Variants of a minibinder against Nodulation protein N

The target is Nodulation protein N from the Rhizobium/Agrobacterium group: MRSNPWSEMEGRHLGLGRWHHITQSTVETYARLTYDEQYLHVDLLRATEKFGGTIVHGFYLLSLLPDAVFELTKPLQETHTYMFYGHDEVRVHFPVLTGSHVRYDLTVVKVTLLKPHMYRLDVDAKLEVQGRDRHAVTCRYLSVVSRN

Starting binder: QDLKYEQKGDMSFIIYDKNGNIVATGKSSGVPAENASEEELRKFAKEGDMLRKQLRDAIKAYREAHQ

In silico complex, binder last:
Amino acid sequence: MRSNPWSEMEGRHLGLGRWHHITQSTVETYARLTYDEQYLHVDLLRATEKFGGTIVHGFYLLSLLPDAVFELTKPLQETHTYMFYGHDEVRVHFPVLTGSHVRYDLTVVKVTLLKPHMYRLDVDAKLEVQGRDRHAVTCRYLSVVSRN
Amino acid sequence: QDLKYEQKGDMSFIIYDKNGNIVATGKSSGVPAENASEEELRKFAKEGDMLRKQLRDAIKAYREAHQ
């Protein structure tokens, strides 16, 4: 039996990605880019009065997953291309306020050989928010990784 | 709108009324460095909670005084 570096990751806790500081400016940029400019994201006075602050888009939080995967698979990342396949069982458990630092905790749960040098990578992801004792986002993040 | 907000990018704020008078301020100690310790980040998070509460309280007080 011959293993490869991707298959050897199955079941492995990859660790914690880098912290991302999410600012009101980046949330406003995301809102304009994605056409989701609802007041809770961009109207600081109204959102602060109603929710205690402006809220980061749930999809923005998901968009930070590739950075964590790239960082935590670094040797292989340099020789592979990652294609988004999907997210399973996404839950946003509580809103994340702008100004927060967030990072992902990743575990590889399955690696499926699709064809030579091409694998499906299934990763359990849990978003940590500094100053909170539970994860704001949980999901299974699915990628197809292929050798360059 | 009856209030104006100025954010300094580090959770600091200045709130003005329509006449340009300062209604409330809050000042952060600054965004931690990229290599900041977990303790520095935790302190920043706690400061953020306090600053957001200060802002919320100031908005509510202003609204009540101008009803």

All structures and binding effects here are model predictions, and experiments might show something different.

Trial 1. Problem: With the starting binder as the reference, is the V31I, R52Y variant stronger or weaker? Solution: Far weaker, by prediction, with no reliable bound arrangement. In the reference, loop residue V31 rests on target H21, while helix residue R52 lies against target L97 and hydrogen-bonds to the backbone of target T98. A rigid tyrosine may be unable to reproduce that bond, but either mutation could be responsible.

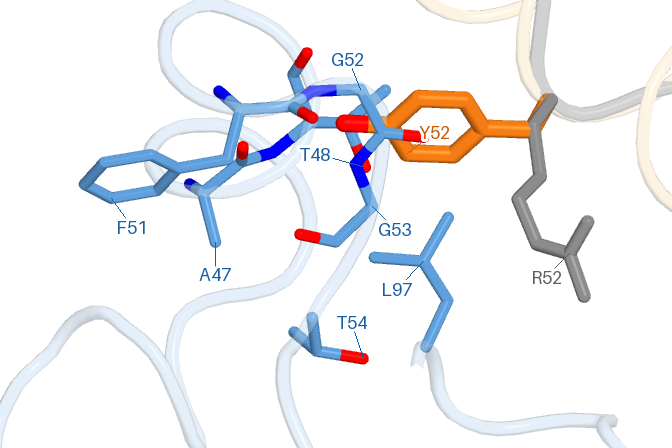
R52Y overlaid on the reference pose, with the old side chain gray, the new one orange, and target residues including T48, F51 and L97 blue. These views use one predicted model apiece and draw its polar contacts as dashes; only those that persist from model to model count as bonds in the text.

Trial 2. Problem: Do R42Q and R63K make a better or a worse binder? Solution: A better one, as modelled, and it becomes the reference. On the helix, K63 keeps the salt bridge to target E49 and adds packing against it, while position 42 still only grazes target Q130. Elsewhere, binder Q7 meets target L44 and binder M11 meets target G99. Neither mutation can take the credit alone.

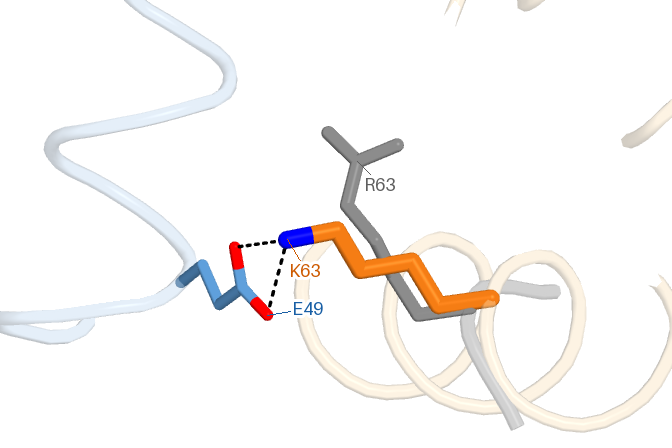
R63K beside target E49.

Trial 3. Problem: The budget covers only improvements. Does L3F with R52Y, L55H and K63H qualify? Solution: It doesn't; predicted binding drops steeply, and no dependable complex emerges. Besides replacing R52, the set alters strand residue L3 near target L45, puts a polar ring where L55 meets target L44 and T48, and removes the lysine paired with target E49. Several losses may add up.

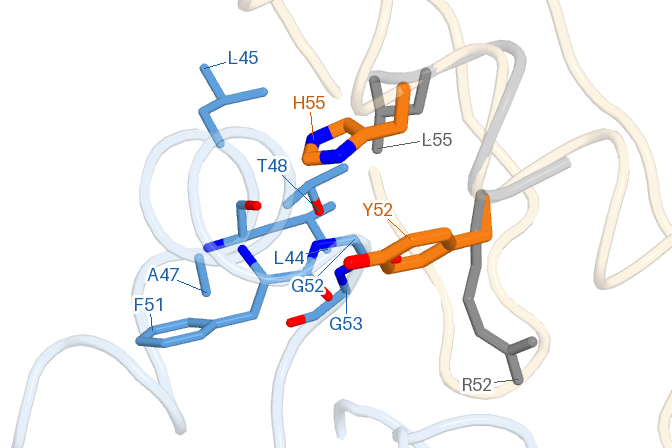
R52Y and L55H overlaid on the reference pose near target L44, T48 and F51.

Trial 4. Problem: Is the D49I variant at least as good as the reference? Solution: No, it is predicted to fall far short. Binder D49 forms a salt bridge from the helix to target R132, which uncharged isoleucine cannot do. The variant's placement is uncertain, but this single change suggests that the charge pair matters.

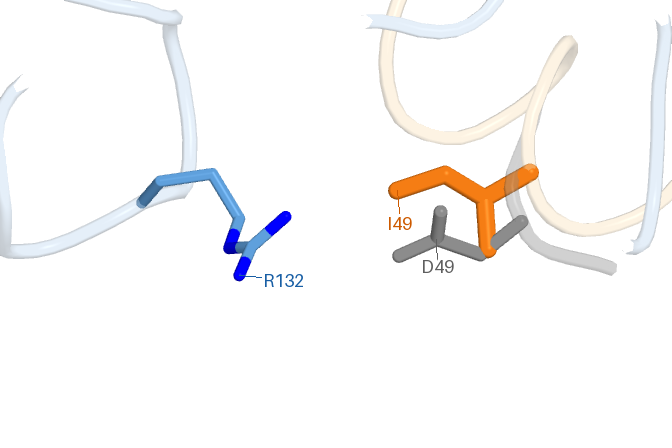
D49I beside target R132.

Trial 5. Problem: What do Y5D, Q7H, A45L and L55A do to binding? Solution: They greatly weaken it in the model, leaving no credible pose. Binder Y5, Q7 and L55 all cover target L44, and binder A45 sits against target Q130. A charge and a shortened side chain may spoil the hydrophobic cover, while leucine may crowd position 45.

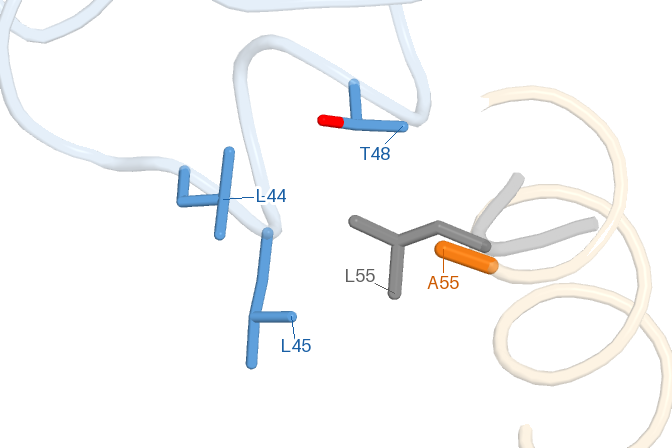
L55A overlaid on the reference pose near target L44, L45 and T48.

Trial 6. Problem: Which word fits binding after Q7H, M11Y, E38F and I59R: stronger or weaker? Solution: Weaker, by a wide computed margin, and the docking is unresolved. Phenylalanine cannot keep binder E38's salt bridge to target R103, and arginine brings charge where binder I59 nestles against target L45, T48 and E49. Either could hurt, as could the strand changes facing target L44 and G99.

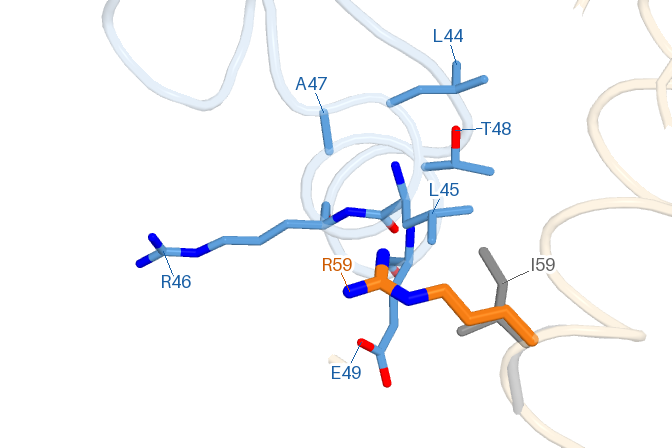
I59R overlaid on the reference pose near target L45, T48 and E49.

Trial 7. Problem: Would you judge the binder better or worse with I15L and A45Y? Solution: Much worse, according to the prediction, which cannot place it reliably. In the reference, strand residue I15 hardly reaches target L45, and the small A45 lies against target Q130. A tyrosine there may not fit, though this trial does not separate the mutations.

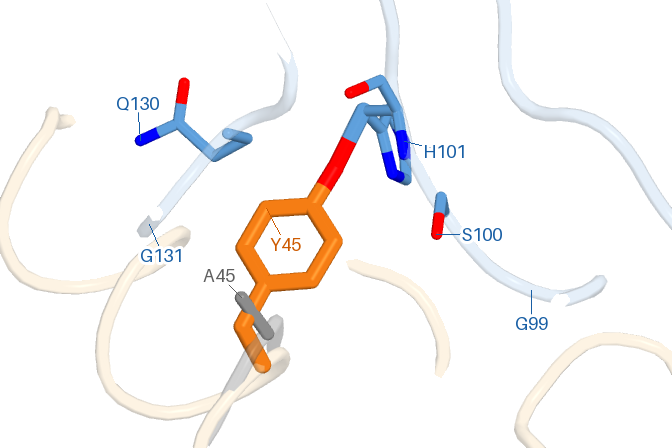
A45Y among target H101, Q130 and G131.

Trial 8. Problem: If only improvements are funded, does the E38T, Q42S, F44Y, L55H variant qualify? Solution: It doesn't; expected binding goes down sharply. Binder T38 loses the hydrogen bond to target W19 and the salt bridge to target R103. Binder H55 and Q7 let go of target L44, and binder R56 loses its bond to the backbone of target T48. Binder Y44 trades packing for a hydrogen bond to target H21, apparently too little compensation, while S42 stays marginal.

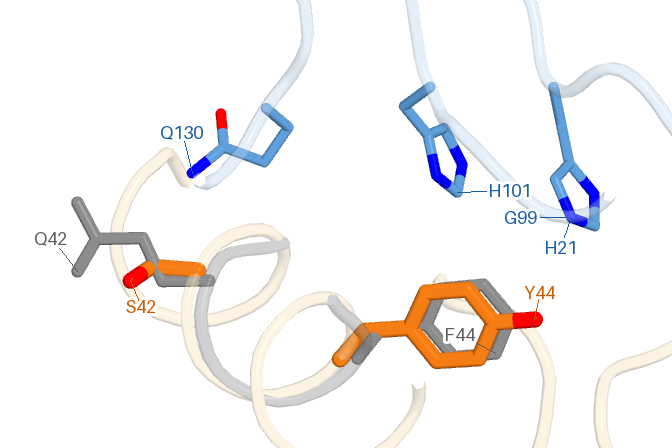
F44Y and Q42S with target H21, H101 and Q130.

Trial 9. Problem: The bar is to match the reference. Does D49Y with R52V clear it? Solution: No, modelled binding falls far below it, without a trustworthy pose. Tyrosine removes the charge facing target R132, and valine has no side-chain donor for the backbone of target T98. Both losses plausibly contribute.

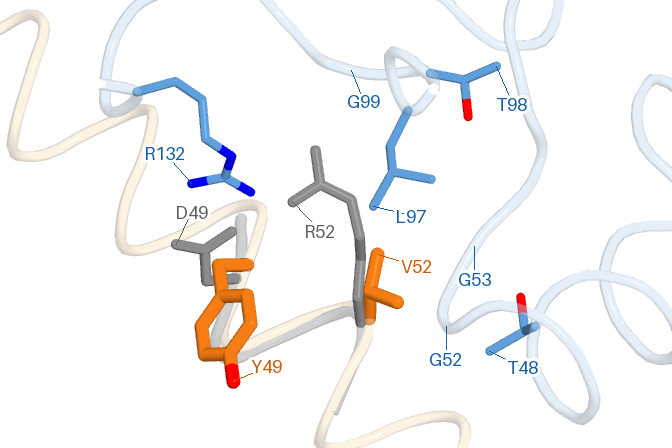
R52V and D49Y overlaid on the reference pose near target L97, T98 and R132.

Trial 10. Problem: What does I15L alone do to binding? Solution: It strengthens predicted binding and joins the reference. Leucine settles against target L45, which isoleucine only brushes, probably because its different branching reaches that hydrophobic side chain better. This also points to A45Y as the damaging mutation in trial 7.

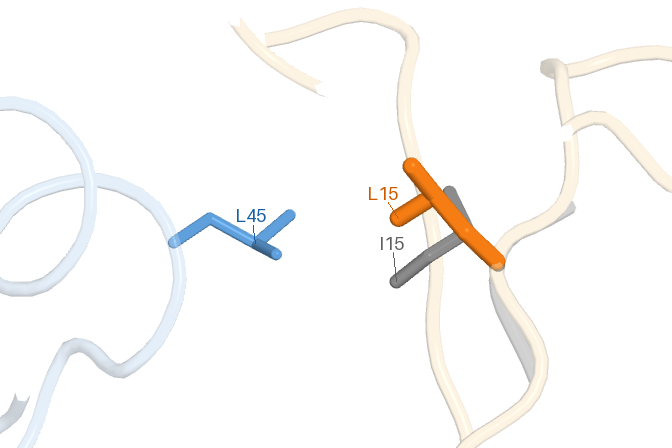
I15L beside target L45.

Trial 11. Problem: Is binding stronger or weaker with K4A, Y5F, E38P and A45G? Solution: Much weaker, as computed, with no settled binding mode. Proline removes the salt bridge to target R103, glycine removes the methyl group against target Q130, and both tend to destabilize helices. They seem likelier causes than the strand mutations near target L44 and L45, but none is isolated.

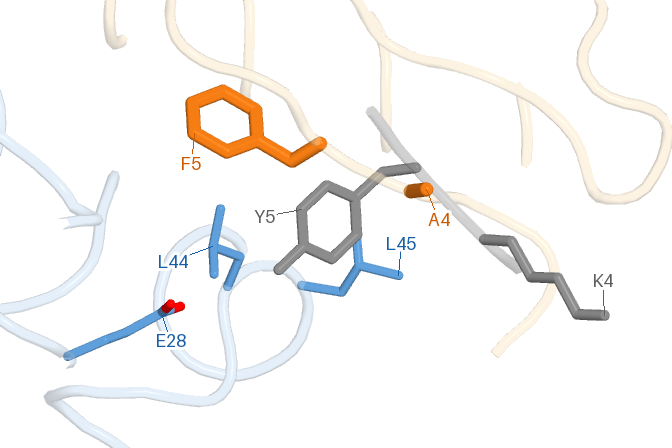
Y5F and K4A with target E28, L44 and L45.

Trial 12. Problem: Does Q42R turn this into a better or a worse binder? Solution: Neither; predicted binding stays comparable, and the reference keeps Q42. Both side chains merely skim target Q130, which may explain the indifference.

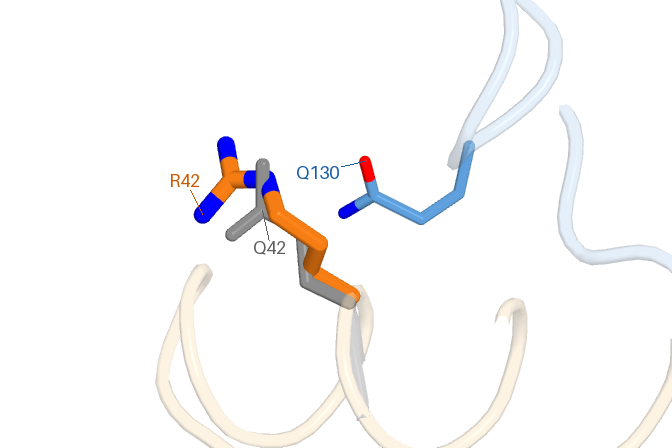
Q42R beside target Q130.

Trial 13. Problem: Only a gain in binding earns a place. Does R52Q qualify? Solution: It doesn't; computed binding plunges and the pose becomes uncertain. Binder R52 lies along target G52 and L97 and bonds to the backbone of target T98. Glutamine would ease the repulsion from nearby target R132, yet arginine's reach and hydrogen bonding appear to matter more.

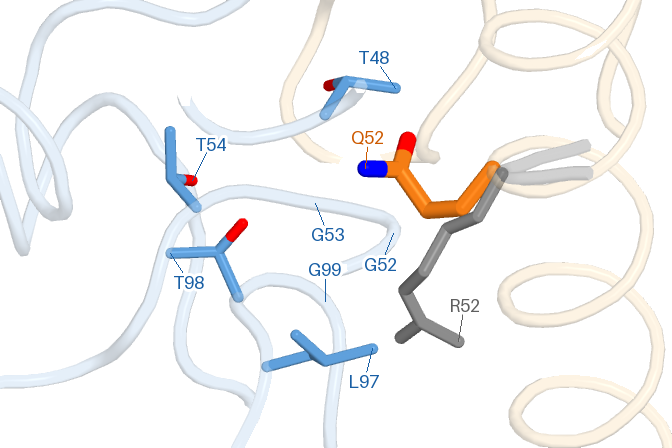
R52Q among target G52, L97 and T98.

Trial 14. Problem: Does the K63R variant at least equal the reference? Solution: Yes, it matches it in the prediction, and the reference stands. Either positive side chain pairs with target E49. Arginine gives up some packing there, while binder E38 gains a backbone hydrogen bond with target Q130. Thus neither reversal alone explains the gain in trial 2.

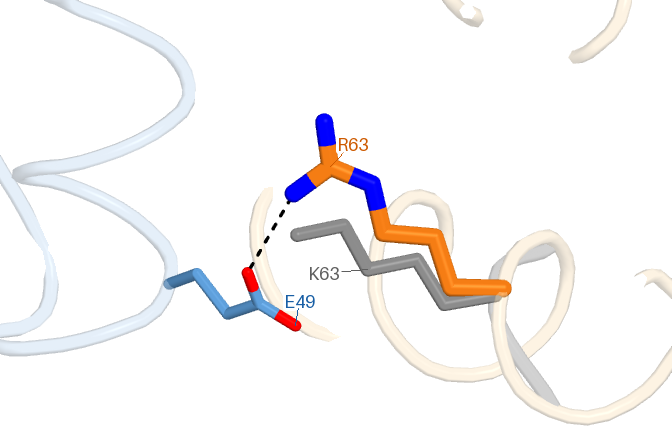
K63R beside target E49.

Trial 15. Problem: What happens to binding with Y5V, G9E, Q42R and K63R? Solution: It is predicted to strengthen, and this variant becomes the reference. Binder V5, well suited to a strand, still covers target L44 and L45, and loop residue E9 now rests on target T23. Binder L3 gains packing with target L45, as does binder E38 with target W19, while binder M11, R52 and L55 lose touch with target G99, G52 and L44, respectively. Since Q42R and K63R are each neutral alone, Y5V, G9E or both probably supply the gain.

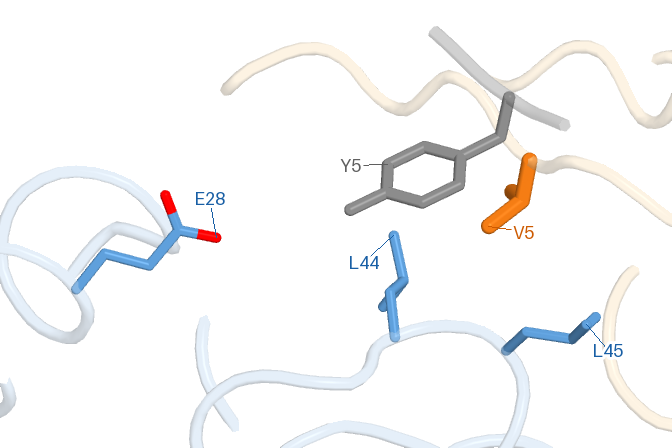
Y5V with target E28, L44 and L45.

Trial 16. Problem: Pick the word for the E9L variant's binding: stronger or weaker? Solution: Neither; it is modelled as about equal, so E9 stays. Leucine also leans on target T23, suggesting that this contact needs no charge.

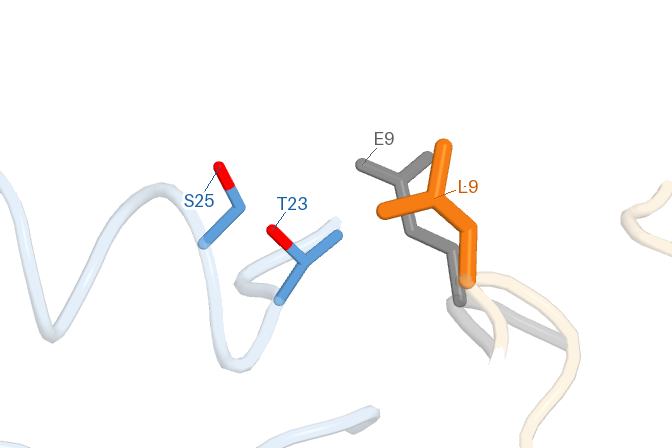
E9L with target T23 and S25.

Trial 17. Problem: Is the binder better or worse with L55F? Solution: Neither; expected binding is comparable, and L55 remains. The ring keeps the contact with target T48 and adds target L45, while binder R63 loses packing against target E49. These shifts may offset each other.

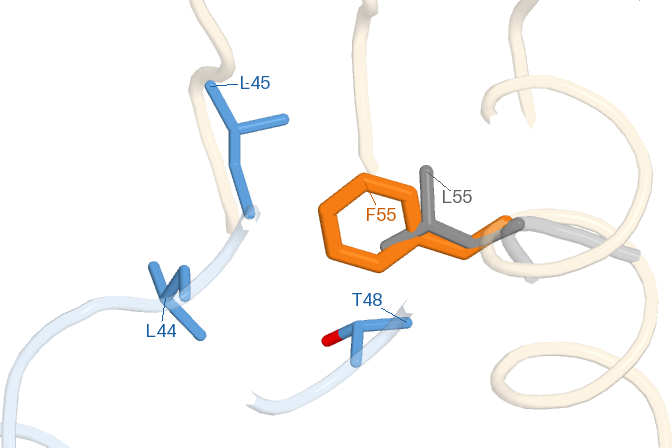
L55F with target L44, L45 and T48.

Trial 18. Problem: On a budget reserved for improvements, does R42Q qualify? Solution: It doesn't; predicted binding is flat, so R42 is kept. Position 42 remains at the fringe of target Q130, and a new backbone hydrogen bond between binder E38 and that residue brings no evident benefit.

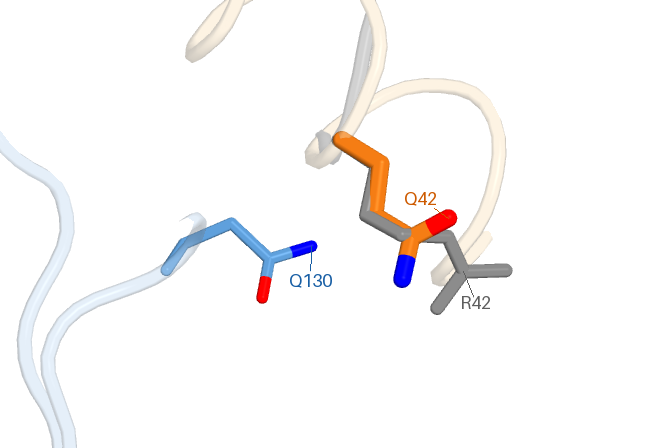
R42Q beside target Q130.

The best design is the trial 15 variant, which carries Y5V, G9E and I15L relative to the start and is predicted to bind far better, with a confidently modelled interface: QDLKVEQKEDMSFILYDKNGNIVATGKSSGVPAENASEEELRKFAKEGDMLRKQLRDAIKAYREAHQ

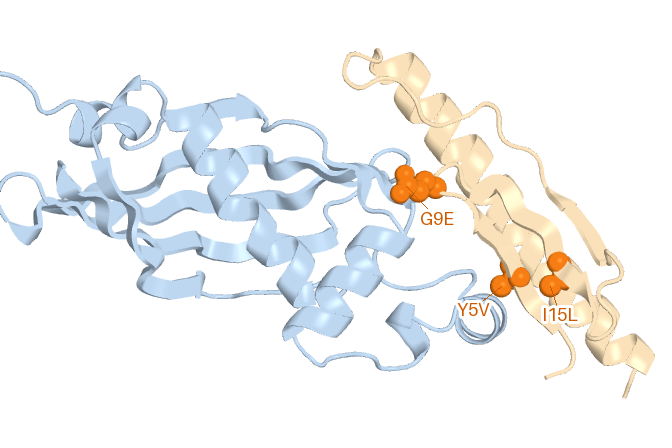
The final complex, with the target pale blue, the binder pale orange and side chains that differ from the start as orange spheres.

The predictions favor a binder helix with matched charges: E38 facing target R103, D49 facing target R132, and arginine or lysine at 63 facing target E49. They also favor arginine at 52, reaching the backbone of target T98. Single mutations give the clearest support for D49 and R52. Binder L41 and F44 cover the target surface around W19, H21 and H101, and binder R56 bonds to the target backbone from T48 to K50, though none of these is tested alone.

Around target L44, L45 and T48, the predictions favor hydrophobic side chains: binder L3, V5, L15 and I59, with leucine or phenylalanine at 55. Binder position 9 accepts glutamate or leucine, and 42 accepts arginine or glutamine. Avoid removing the charge at 49, replacing R52 or putting a bulky ring at 45. Losing E38 and placing polar side chains at 55 or 59 also look unfavorable, although that evidence comes only from combined mutations.